# Changing an antibody Fv against ferredoxin

The target is ferredoxin.

Target sequence: MKVTLIPERCIACGLCQTYSDLFDYHDNGIVKFYQDDQLLAKEVESQPEILEAIKNCPTRALLKD

Starting Fv, with heavy (HC) and light (LC) chains each numbered sequentially: VH: EVQLVESGGGLVQPGGSLRLSCAASGYTSNLPWAHWVRQAPGKGLEWIGGINPYYGYTIFSPKFKGRFTISADTSKNTAYLQMNSLRAEDTAVYYCARQKLFPNFPYWGQGTLVTVSS VL: DIQMTQSPSSLSASVGDRVTITCRASSSVNEKEFHWYQQKPGKAPKLLIYSASTLQSGVPSRFSGSRSGTDFTLTISSLQPEDFATYYCQQLEYGPPLWTFGQGTKVEIK

In silico complex, binder last:
């Protein structure tokens, strides 16, 4: 599945990393992928914790295809 | 140090409109969101809504969606609250607040008073 | 929507007293998104405790926060004259985001 970040919607809540280490944060708390500051979309294996992070993002800053 | 200054409050008649401003200064480049919170005289705090000033994306309490709008001008480092169709119950001190890293409010202005009265 | 009910609504205490303020959520809340604010008369609110129990920078250690179920507690171990204020709890409800404050607890110094 392809996971897409929409940083402009992110409220810097830190919630998504509590579900999955796929996610990390810039210094301002805005979401990024772990170990990649520039990538906005990534193909990953579907996992329950990633789906929960996407489902619970308060501003839908995380999308799946 | 972050400083927030609200302005634009005053006396307005019922049915009127008012635009409040929140000018930010200091280290604001890493503050992701600006929020508006109000407090009626002798009452508690009530969250209105917020904006990501760099992208223009807004969120609102369901109570205020429709009558109030939030905008920003990044060239002036300023967020705005446009209030329309004002009622007596909108009489309050209006604060702007900014989160830093987490969605709590470590930075507040001193507030601006809006009085809606005949 | 989650409602936040504080108790007591007001209290009077002497300098040096232990003061306890409770905030009850109407249903389960994420304690990471539960916060306490202090507001002195004529001033803006000030973030005091975030994530239920973590003190904001510059907050005296006499302040502490804790949780038991849906009850959150703010404690002042030894009340000081500068602690005369109204205290508000706050939580963030997700999907969509909604910040909700308790109605406040006014602390008066005898």
């Amino acid at each position: 599945m392809k996971v897409t970040l929409i940083p402009e919607r992110c409220i810097a809540c830190g919630l998504c990393q509590t579900y999955s280490d796929l996610f990390d944060y810039h210094d301002n708390g805005i979401v990024k992928f772990y170990q990649d500051d520039q990538l906005l979309a990534k193909e990953v294996e579907s996992q329950p914790e990633i789906l929960e992070a996407i489902k619970n993002c308060p501003t839908r800053a995380l999308l799946k295809d | 140090e972050v400083q927030l200054v609200e302005s634009g409050g005053g006396l307005v008649q019922p049915g009127g409109s008012l635009r409040l401003s929140c000018a930010a200064s200091g280290y604001t480049s890493n503050l992701p969101w600006a929020h508006w919170v109000r407090q009626a005289p002798g009452k508690g705090l009530e969250w209105i809504g917020g904006i990501n000033p760099y992208y223009g994306y807004t969120i609102f309490s369901p109570k205020f969606k429709g009558r109030f709008t939030i905008s920003a001008d990044t060239s002036k480092n300023t967020a705005y609250l446009q209030m329309n169709s004002l009622r007596a119950e909108d009489t309050a001190v209006y604060y702007c607040a900014r989160q830093k890293l987490f969605p709590n409010f470590p930075y507040w202005g001193q507030g601006t008073l809006v009085t809606v009265s005949s | 929507d989650i409602q936040m009910t504080q108790s007591p609504s007001s209290l009077s205490a002497s300098v040096g007293d232990r003061v306890t303020i409770t905030c009850r959520a109407s249903s389960s809340v994420n304690e990471k998104e539960f916060h306490w604010y202090q507001q002195k008369p004529g001033k803006a609110p000030k973030l005091l405790i975030y994530s239920a129990s973590t003190l904001q920078s510059g907050v005296p250690s006499r302040f502490s926060g804790s949780r038991s179920g849906t009850d959150f507690t703010l404690t002042i171990s030894s009340l000081q004259p500068e602690d005369f204020a109204t205290y508000y709890c706050q939580q963030l409800e997700y999907g969509p985001p909604l910040w909700t404050f308790g109605q406040g607890t006014k602390v008066e110094i005898k």

Every structure here is predicted, and every verdict on binding is computed from those structures rather than measured.

## Round 1: LC E33N

LC E33, in CDR-L1, has no reliable contacts because the starting design cannot be placed confidently. Is the predicted effect of E33N on affinity positive, negative, or null?

Positive, and the variant becomes the baseline. LC N33 hydrogen-bonds to the backbone of target C13. A neutral amide can donate a hydrogen bond, which may suit this loop better than a carboxylate.

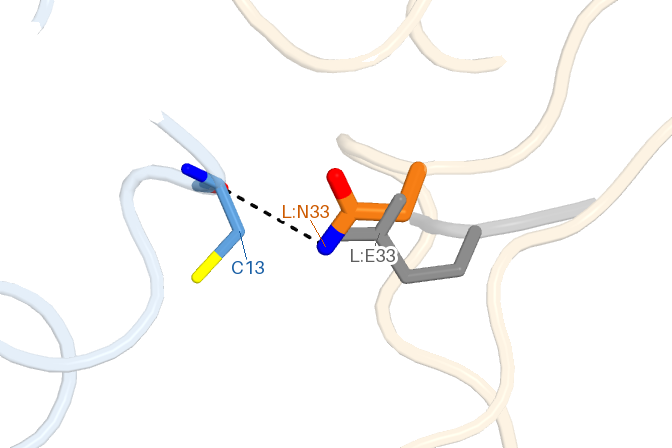
LC E33N beside target C13, with the old side chain gray, the new one orange and target residues blue. Throughout, dashed lines are the polar contacts of just the one model drawn; the description keeps to bonds found in a majority of the models.

## Round 2: HC N52Y

HC N52, in CDR-H2, hydrogen-bonds to the backbone of target E8. Up, down, or flat: predicted binding after N52Y?

Sharply down, and the baseline stays. No dependable pose emerges. Tyrosine is probably too bulky for a position so close to the target backbone.

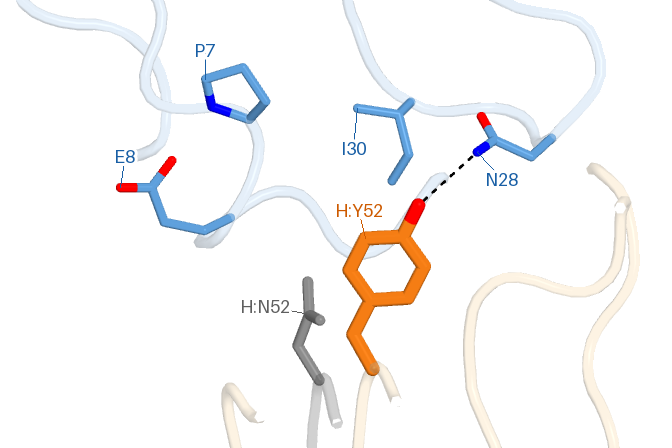
HC N52Y with target P7, E8, N28 and I30.

## Round 3: HC F102I and LC Y94W

HC F102 (CDR-H3) rests on target G14, and LC Y94 (CDR-L3) on target C13, L15 and P58. Would F102I with Y94W be expected to mature affinity?

No, the pair badly erodes predicted affinity and is dropped. The pose becomes uncertain. Either new shape could disturb the fit, but neither can be blamed alone.

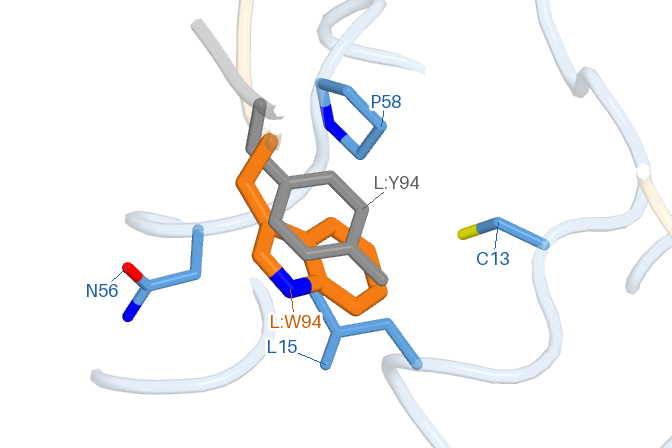
LC Y94W, laid onto the earlier pose, with target C13, L15, N56 and P58.

## Round 4: LC N30I

LC N30, in CDR-L1, grazes target L15 and T18. Is the N30I variant a stronger predicted binder than the baseline?

No, about equivalent, so it is not kept. LC I30 packs against target L15, and LC Y94 reaches target N56, but this extra contact apparently adds little.

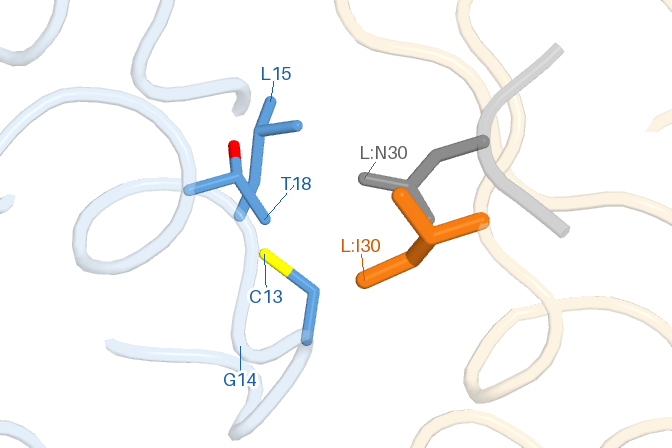
LC N30I with target C13, G14, L15 and T18.

## Round 5: HC I59S

HC I59, in CDR-H2, only brushes target I11 and T59. Is the modelled effect of I59S on affinity positive, negative, or null?

Strongly negative, with no trustworthy pose, so isoleucine stays. Such light contacts do not explain the loss, though isoleucine may support neighbouring binder residues.

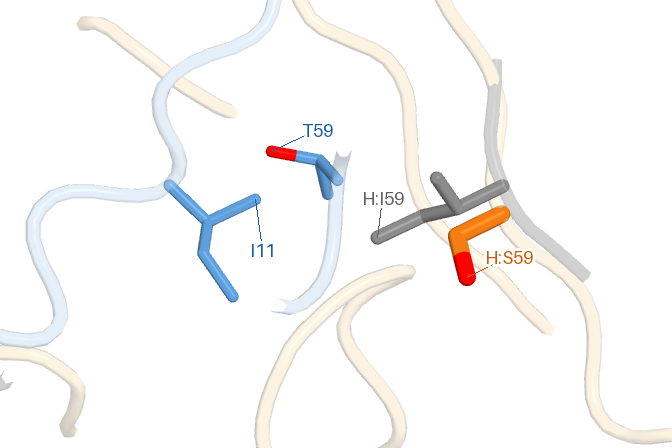
HC I59S, laid onto the earlier pose, with target I11 and T59.

## Round 6: LC Y94T

LC Y94 lies against target C13, L15 and P58. Does computed binding go up, go down, or stay flat after Y94T?

Down, and the baseline holds. LC T94 keeps only target P58, and the pose shifts. HC P32, Y57 and Q99 gain target A12, E8 and I11 respectively, while HC N52 loses its hydrogen bond and LC L92 leaves target I11. Threonine seems too short to replace the ring.

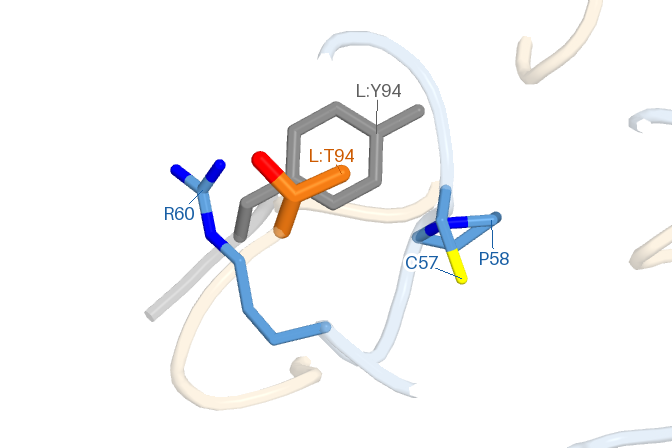
LC Y94T, with the old binder laid onto the new pose, near target C57, P58 and R60.

## Round 7: LC Y94N

Y94N puts a small amide where LC Y94 spans target C13, L15 and P58. Would it count as affinity-maturing in the model?

No, it erodes predicted affinity and is set aside. The binder cannot be placed reliably. Polarity alone apparently cannot substitute for tyrosine.

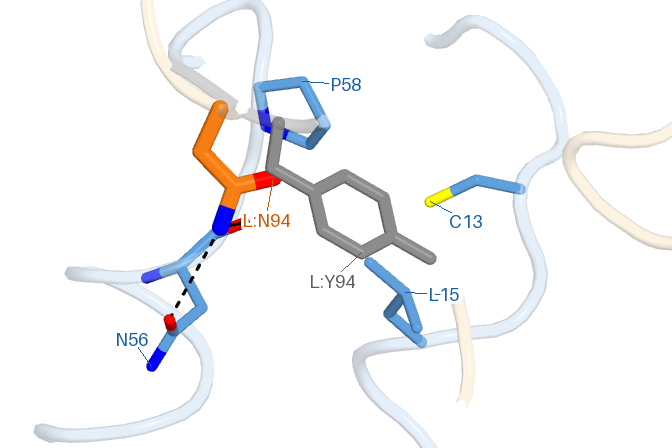
LC Y94N with target C13, L15, N56 and P58.

## Round 8: LC Y94F

LC Y94F keeps the ring that meets target C13, L15 and P58, removing only its hydroxyl. Is this variant predicted to bind more strongly than the baseline?

No, far more weakly, so tyrosine remains. No convincing pose forms. The hydroxyl seems important, although the baseline's contacts do not show why.

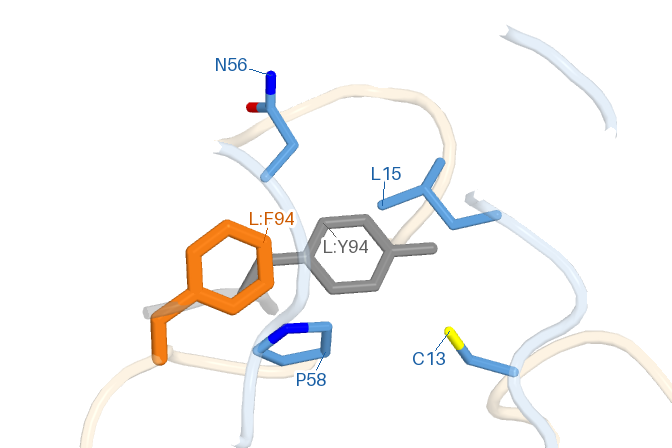
LC Y94F with target C13, L15, N56 and P58.

## Round 9: HC Y57H

HC Y57, in CDR-H2, leans on target R9. Is the expected effect of Y57H on affinity positive, negative, or null?

Negative, and the change is dropped. HC H57 meets target E8 instead, HC N52 loses its hydrogen bond, and LC K32 gains target T18. The smaller ring may cover the arginine less well.

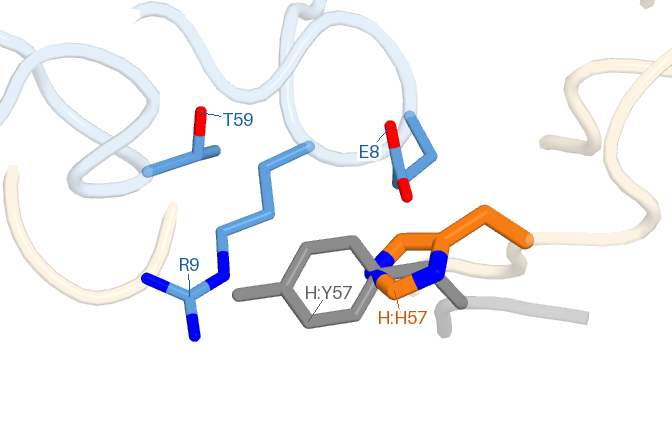
HC Y57H with target E8, R9 and T59.

## Round 10: HC N30S

HC N30, in CDR-H1, makes glancing contact with target N28. Up, down, or flat: modelled binding after N30S?

Essentially flat, leaving the baseline unchanged. Serine touches target N28 just as lightly, suggesting that either small polar residue serves.

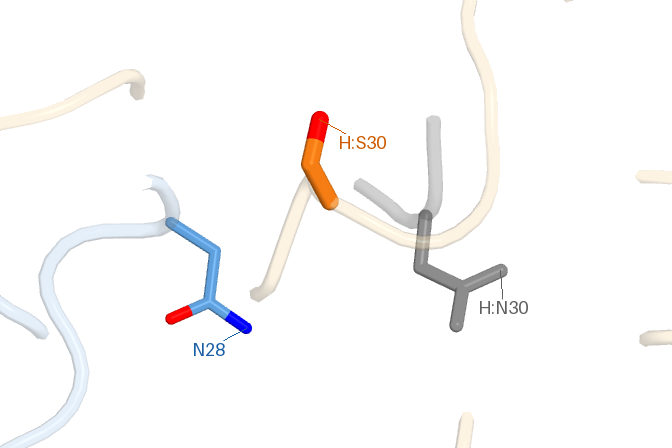
HC N30S with target N28.

## Round 11: HC P103T

HC P103, in CDR-H3, sits against target C13. Would P103T be predicted to mature affinity?

Yes, and it enters the baseline. HC T103 retains that contact, while HC L101 gains target N28. Removing proline's backbone constraint may let the loop settle more comfortably.

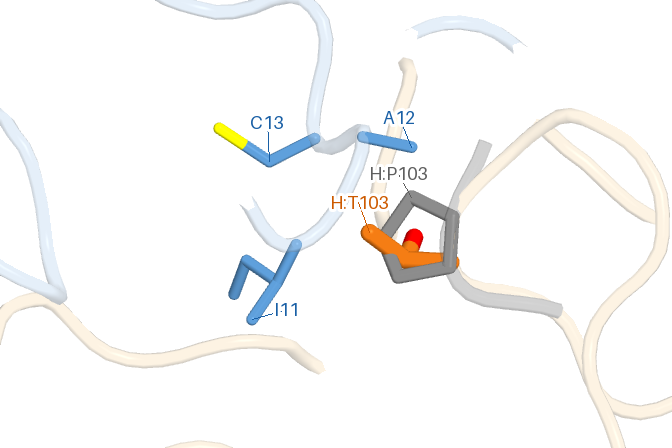
HC P103T with target I11, A12 and C13.

## Round 12: HC Y57W

HC Y57 still contacts target R9. Is the Y57W variant a stronger computed binder than the baseline?

No, roughly equivalent, and tyrosine is retained. Tryptophan covers both target E8 and R9. Together with the histidine result, this suggests that a ring large enough to reach the arginine suffices.

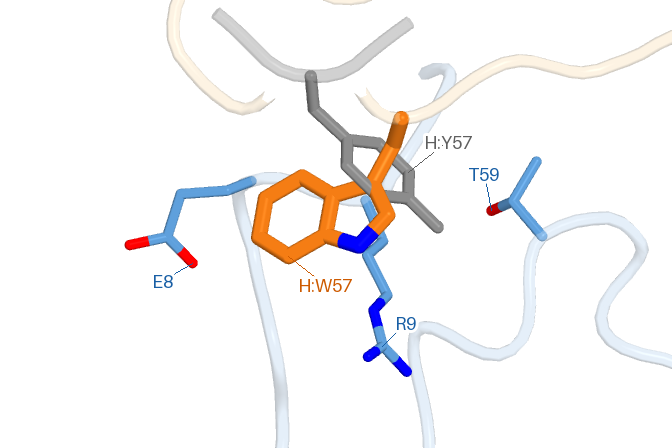
HC Y57W with target E8, R9 and T59.

## Round 13: HC P53T

HC P53, in CDR-H2, has no consistent contact with the target. Is the predicted effect of P53T on affinity positive, negative, or null?

Positive, and it is carried forward. Threonine makes no steady contact either, but HC P32, Y55 and Y57 gain target N28, P7 and E8 respectively. HC N52 loses its hydrogen bond, and HC L101 leaves target N28. The benefit is probably indirect, through a reshaped loop.

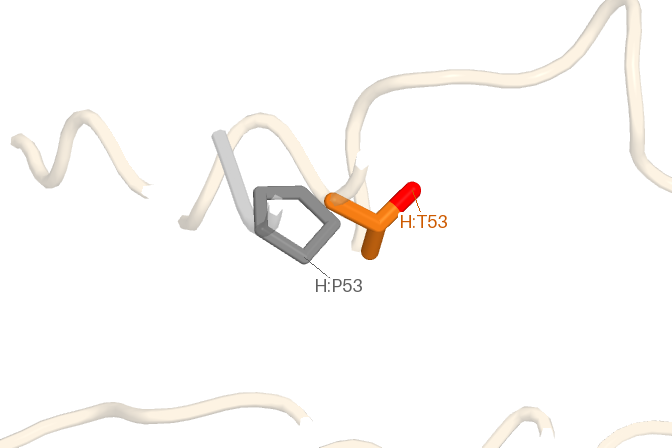
HC P53T, with no target residue close enough to draw.

## Round 14: LC N30A

LC N30 now rests against target L15. Is predicted binding up, down, or flat after N30A?

About flat, so the baseline stands. Alanine keeps the contact. With isoleucine also tolerated earlier, this position appears undemanding.

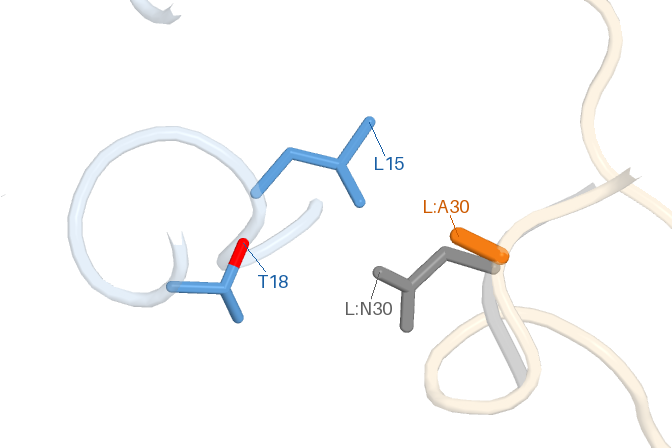
LC N30A with target L15 and T18.

## Round 15: HC Y55I

HC Y55, in CDR-H2, covers the target's helical P7 and E8. Would Y55I be expected to mature affinity?

No, predicted affinity erodes, and tyrosine stays. Isoleucine holds target E8 but loses target P7, probably because it lacks the ring's reach.

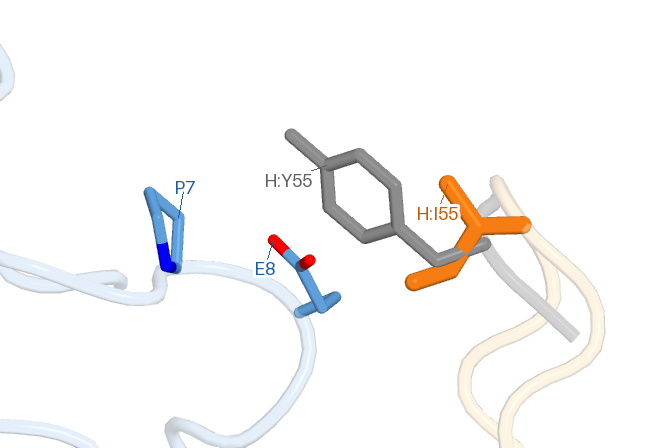
HC Y55I with target P7 and E8.

## Round 16: LC Y94F

In the current baseline, LC Y94 hydrogen-bonds to the backbone of target K55 and contacts target N56, C57 and P58. Is the Y94F variant a stronger predicted binder in this setting?

No, far weaker, and it is discarded. Phenylalanine keeps target N56 and P58 but cannot make the hydrogen bond. HC L101 also loses target Y25, and HC T103 its backbone bond to target A12. The hydroxyl may steady the wider interface.

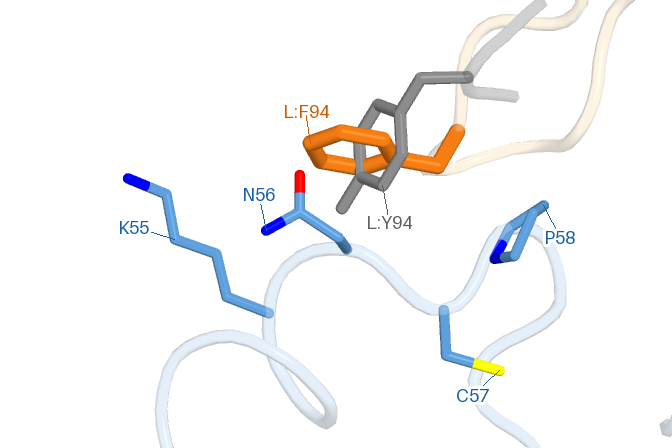
LC Y94F with target K55, N56, C57 and P58.

## Round 17: LC Y94N

LC Y94N replaces the same tyrosine, bonded to target K55 and lying along target N56 to P58. Is its computed effect on affinity positive, negative, or null?

Negative, and the baseline holds. Asparagine only skims target L15, N56 and P58. LC P97 gains target T59, but the same two HC contacts disappear. Asparagine likely falls short of the target backbone, though the contacts do not explain why it costs less than phenylalanine.

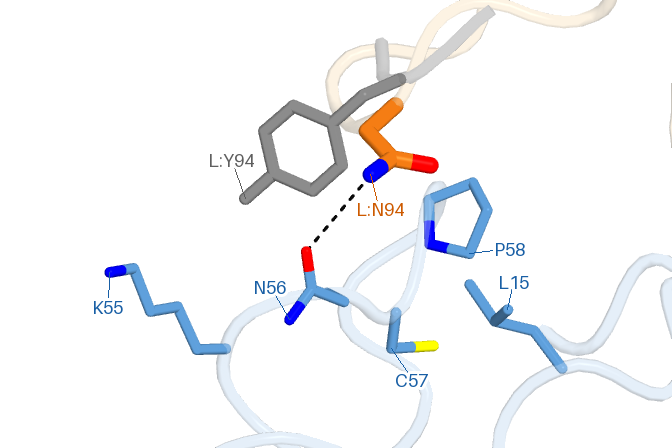
LC Y94N with target L15, K55, N56, C57 and P58.

## Round 18: HC L101F and LC W99F

HC L101 (CDR-H3) touches target A12, Y25 and G29, and LC W99 (CDR-L3) touches target I11. Up, down, or flat: predicted binding after L101F with W99F?

Up, and both join the baseline. Each phenylalanine keeps the old contacts, and HC F101 adds target G14. LC L92 trades target I11 for C13, and LC L98 gains target P58. HC T103 loses its backbone bond to target A12, and LC K32 leaves target T18. One larger and one smaller side chain may fit the target's loops more closely, but neither can take sole credit.

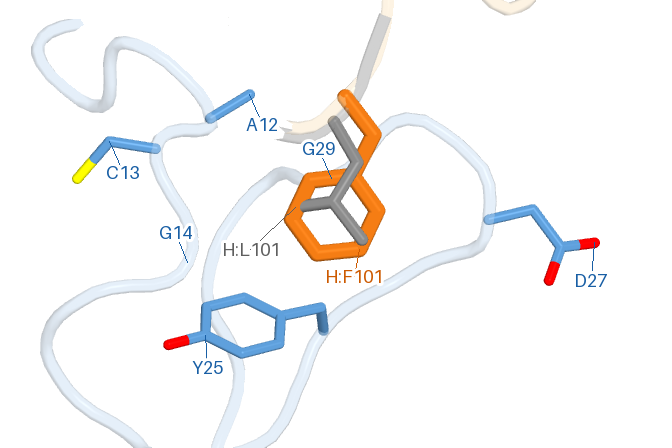
HC L101F with target A12, C13, G14, Y25, D27 and G29.

## What does ferredoxin want from a binder?

The best design combines HC P53T, L101F and P103T with LC E33N and W99F. It has a confidently modelled interface and is predicted to bind far better than the start.

Final sequence: VH: EVQLVESGGGLVQPGGSLRLSCAASGYTSNLPWAHWVRQAPGKGLEWIGGINTYYGYTIFSPKFKGRFTISADTSKNTAYLQMNSLRAEDTAVYYCARQKFFTNFPYWGQGTLVTVSS VL: DIQMTQSPSSLSASVGDRVTITCRASSSVNEKNFHWYQQKPGKAPKLLIYSASTLQSGVPSRFSGSRSGTDFTLTISSLQPEDFATYYCQQLEYGPPLFTFGQGTKVEIK

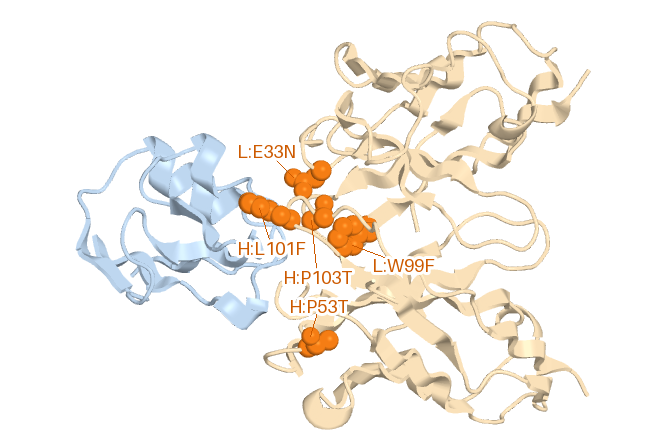
The final complex, with the target pale blue, the binder pale orange and side chains that differ from the start as orange spheres.

The predictions favor hydrogen bonds to the target's backbone. In the final model, HC W33, N52 and Q99 bond to target C10, E8 and I11 respectively, and LC N33 and Y94 to target C13 and K55. HC F102 pairs backbone to backbone with target A12.

Around these bonds, they favor hydrophobic cover for the target loop from I11 to G14, supplied by HC F101 and F102 and LC L92, L98 and F99. Large aromatic rings at HC 55 and 57 suit the helix around target E8 and R9. Threonine is preferred to proline at HC 53 and 103, while position 30 on either binder chain tolerates the changes tried.

They argue against tyrosine's bulk at HC 52, serine at HC 59, smaller side chains at HC 55 or 57, and glutamate at LC 33. Most consistently, they favor keeping tyrosine at LC 94, with both its ring and its hydroxyl.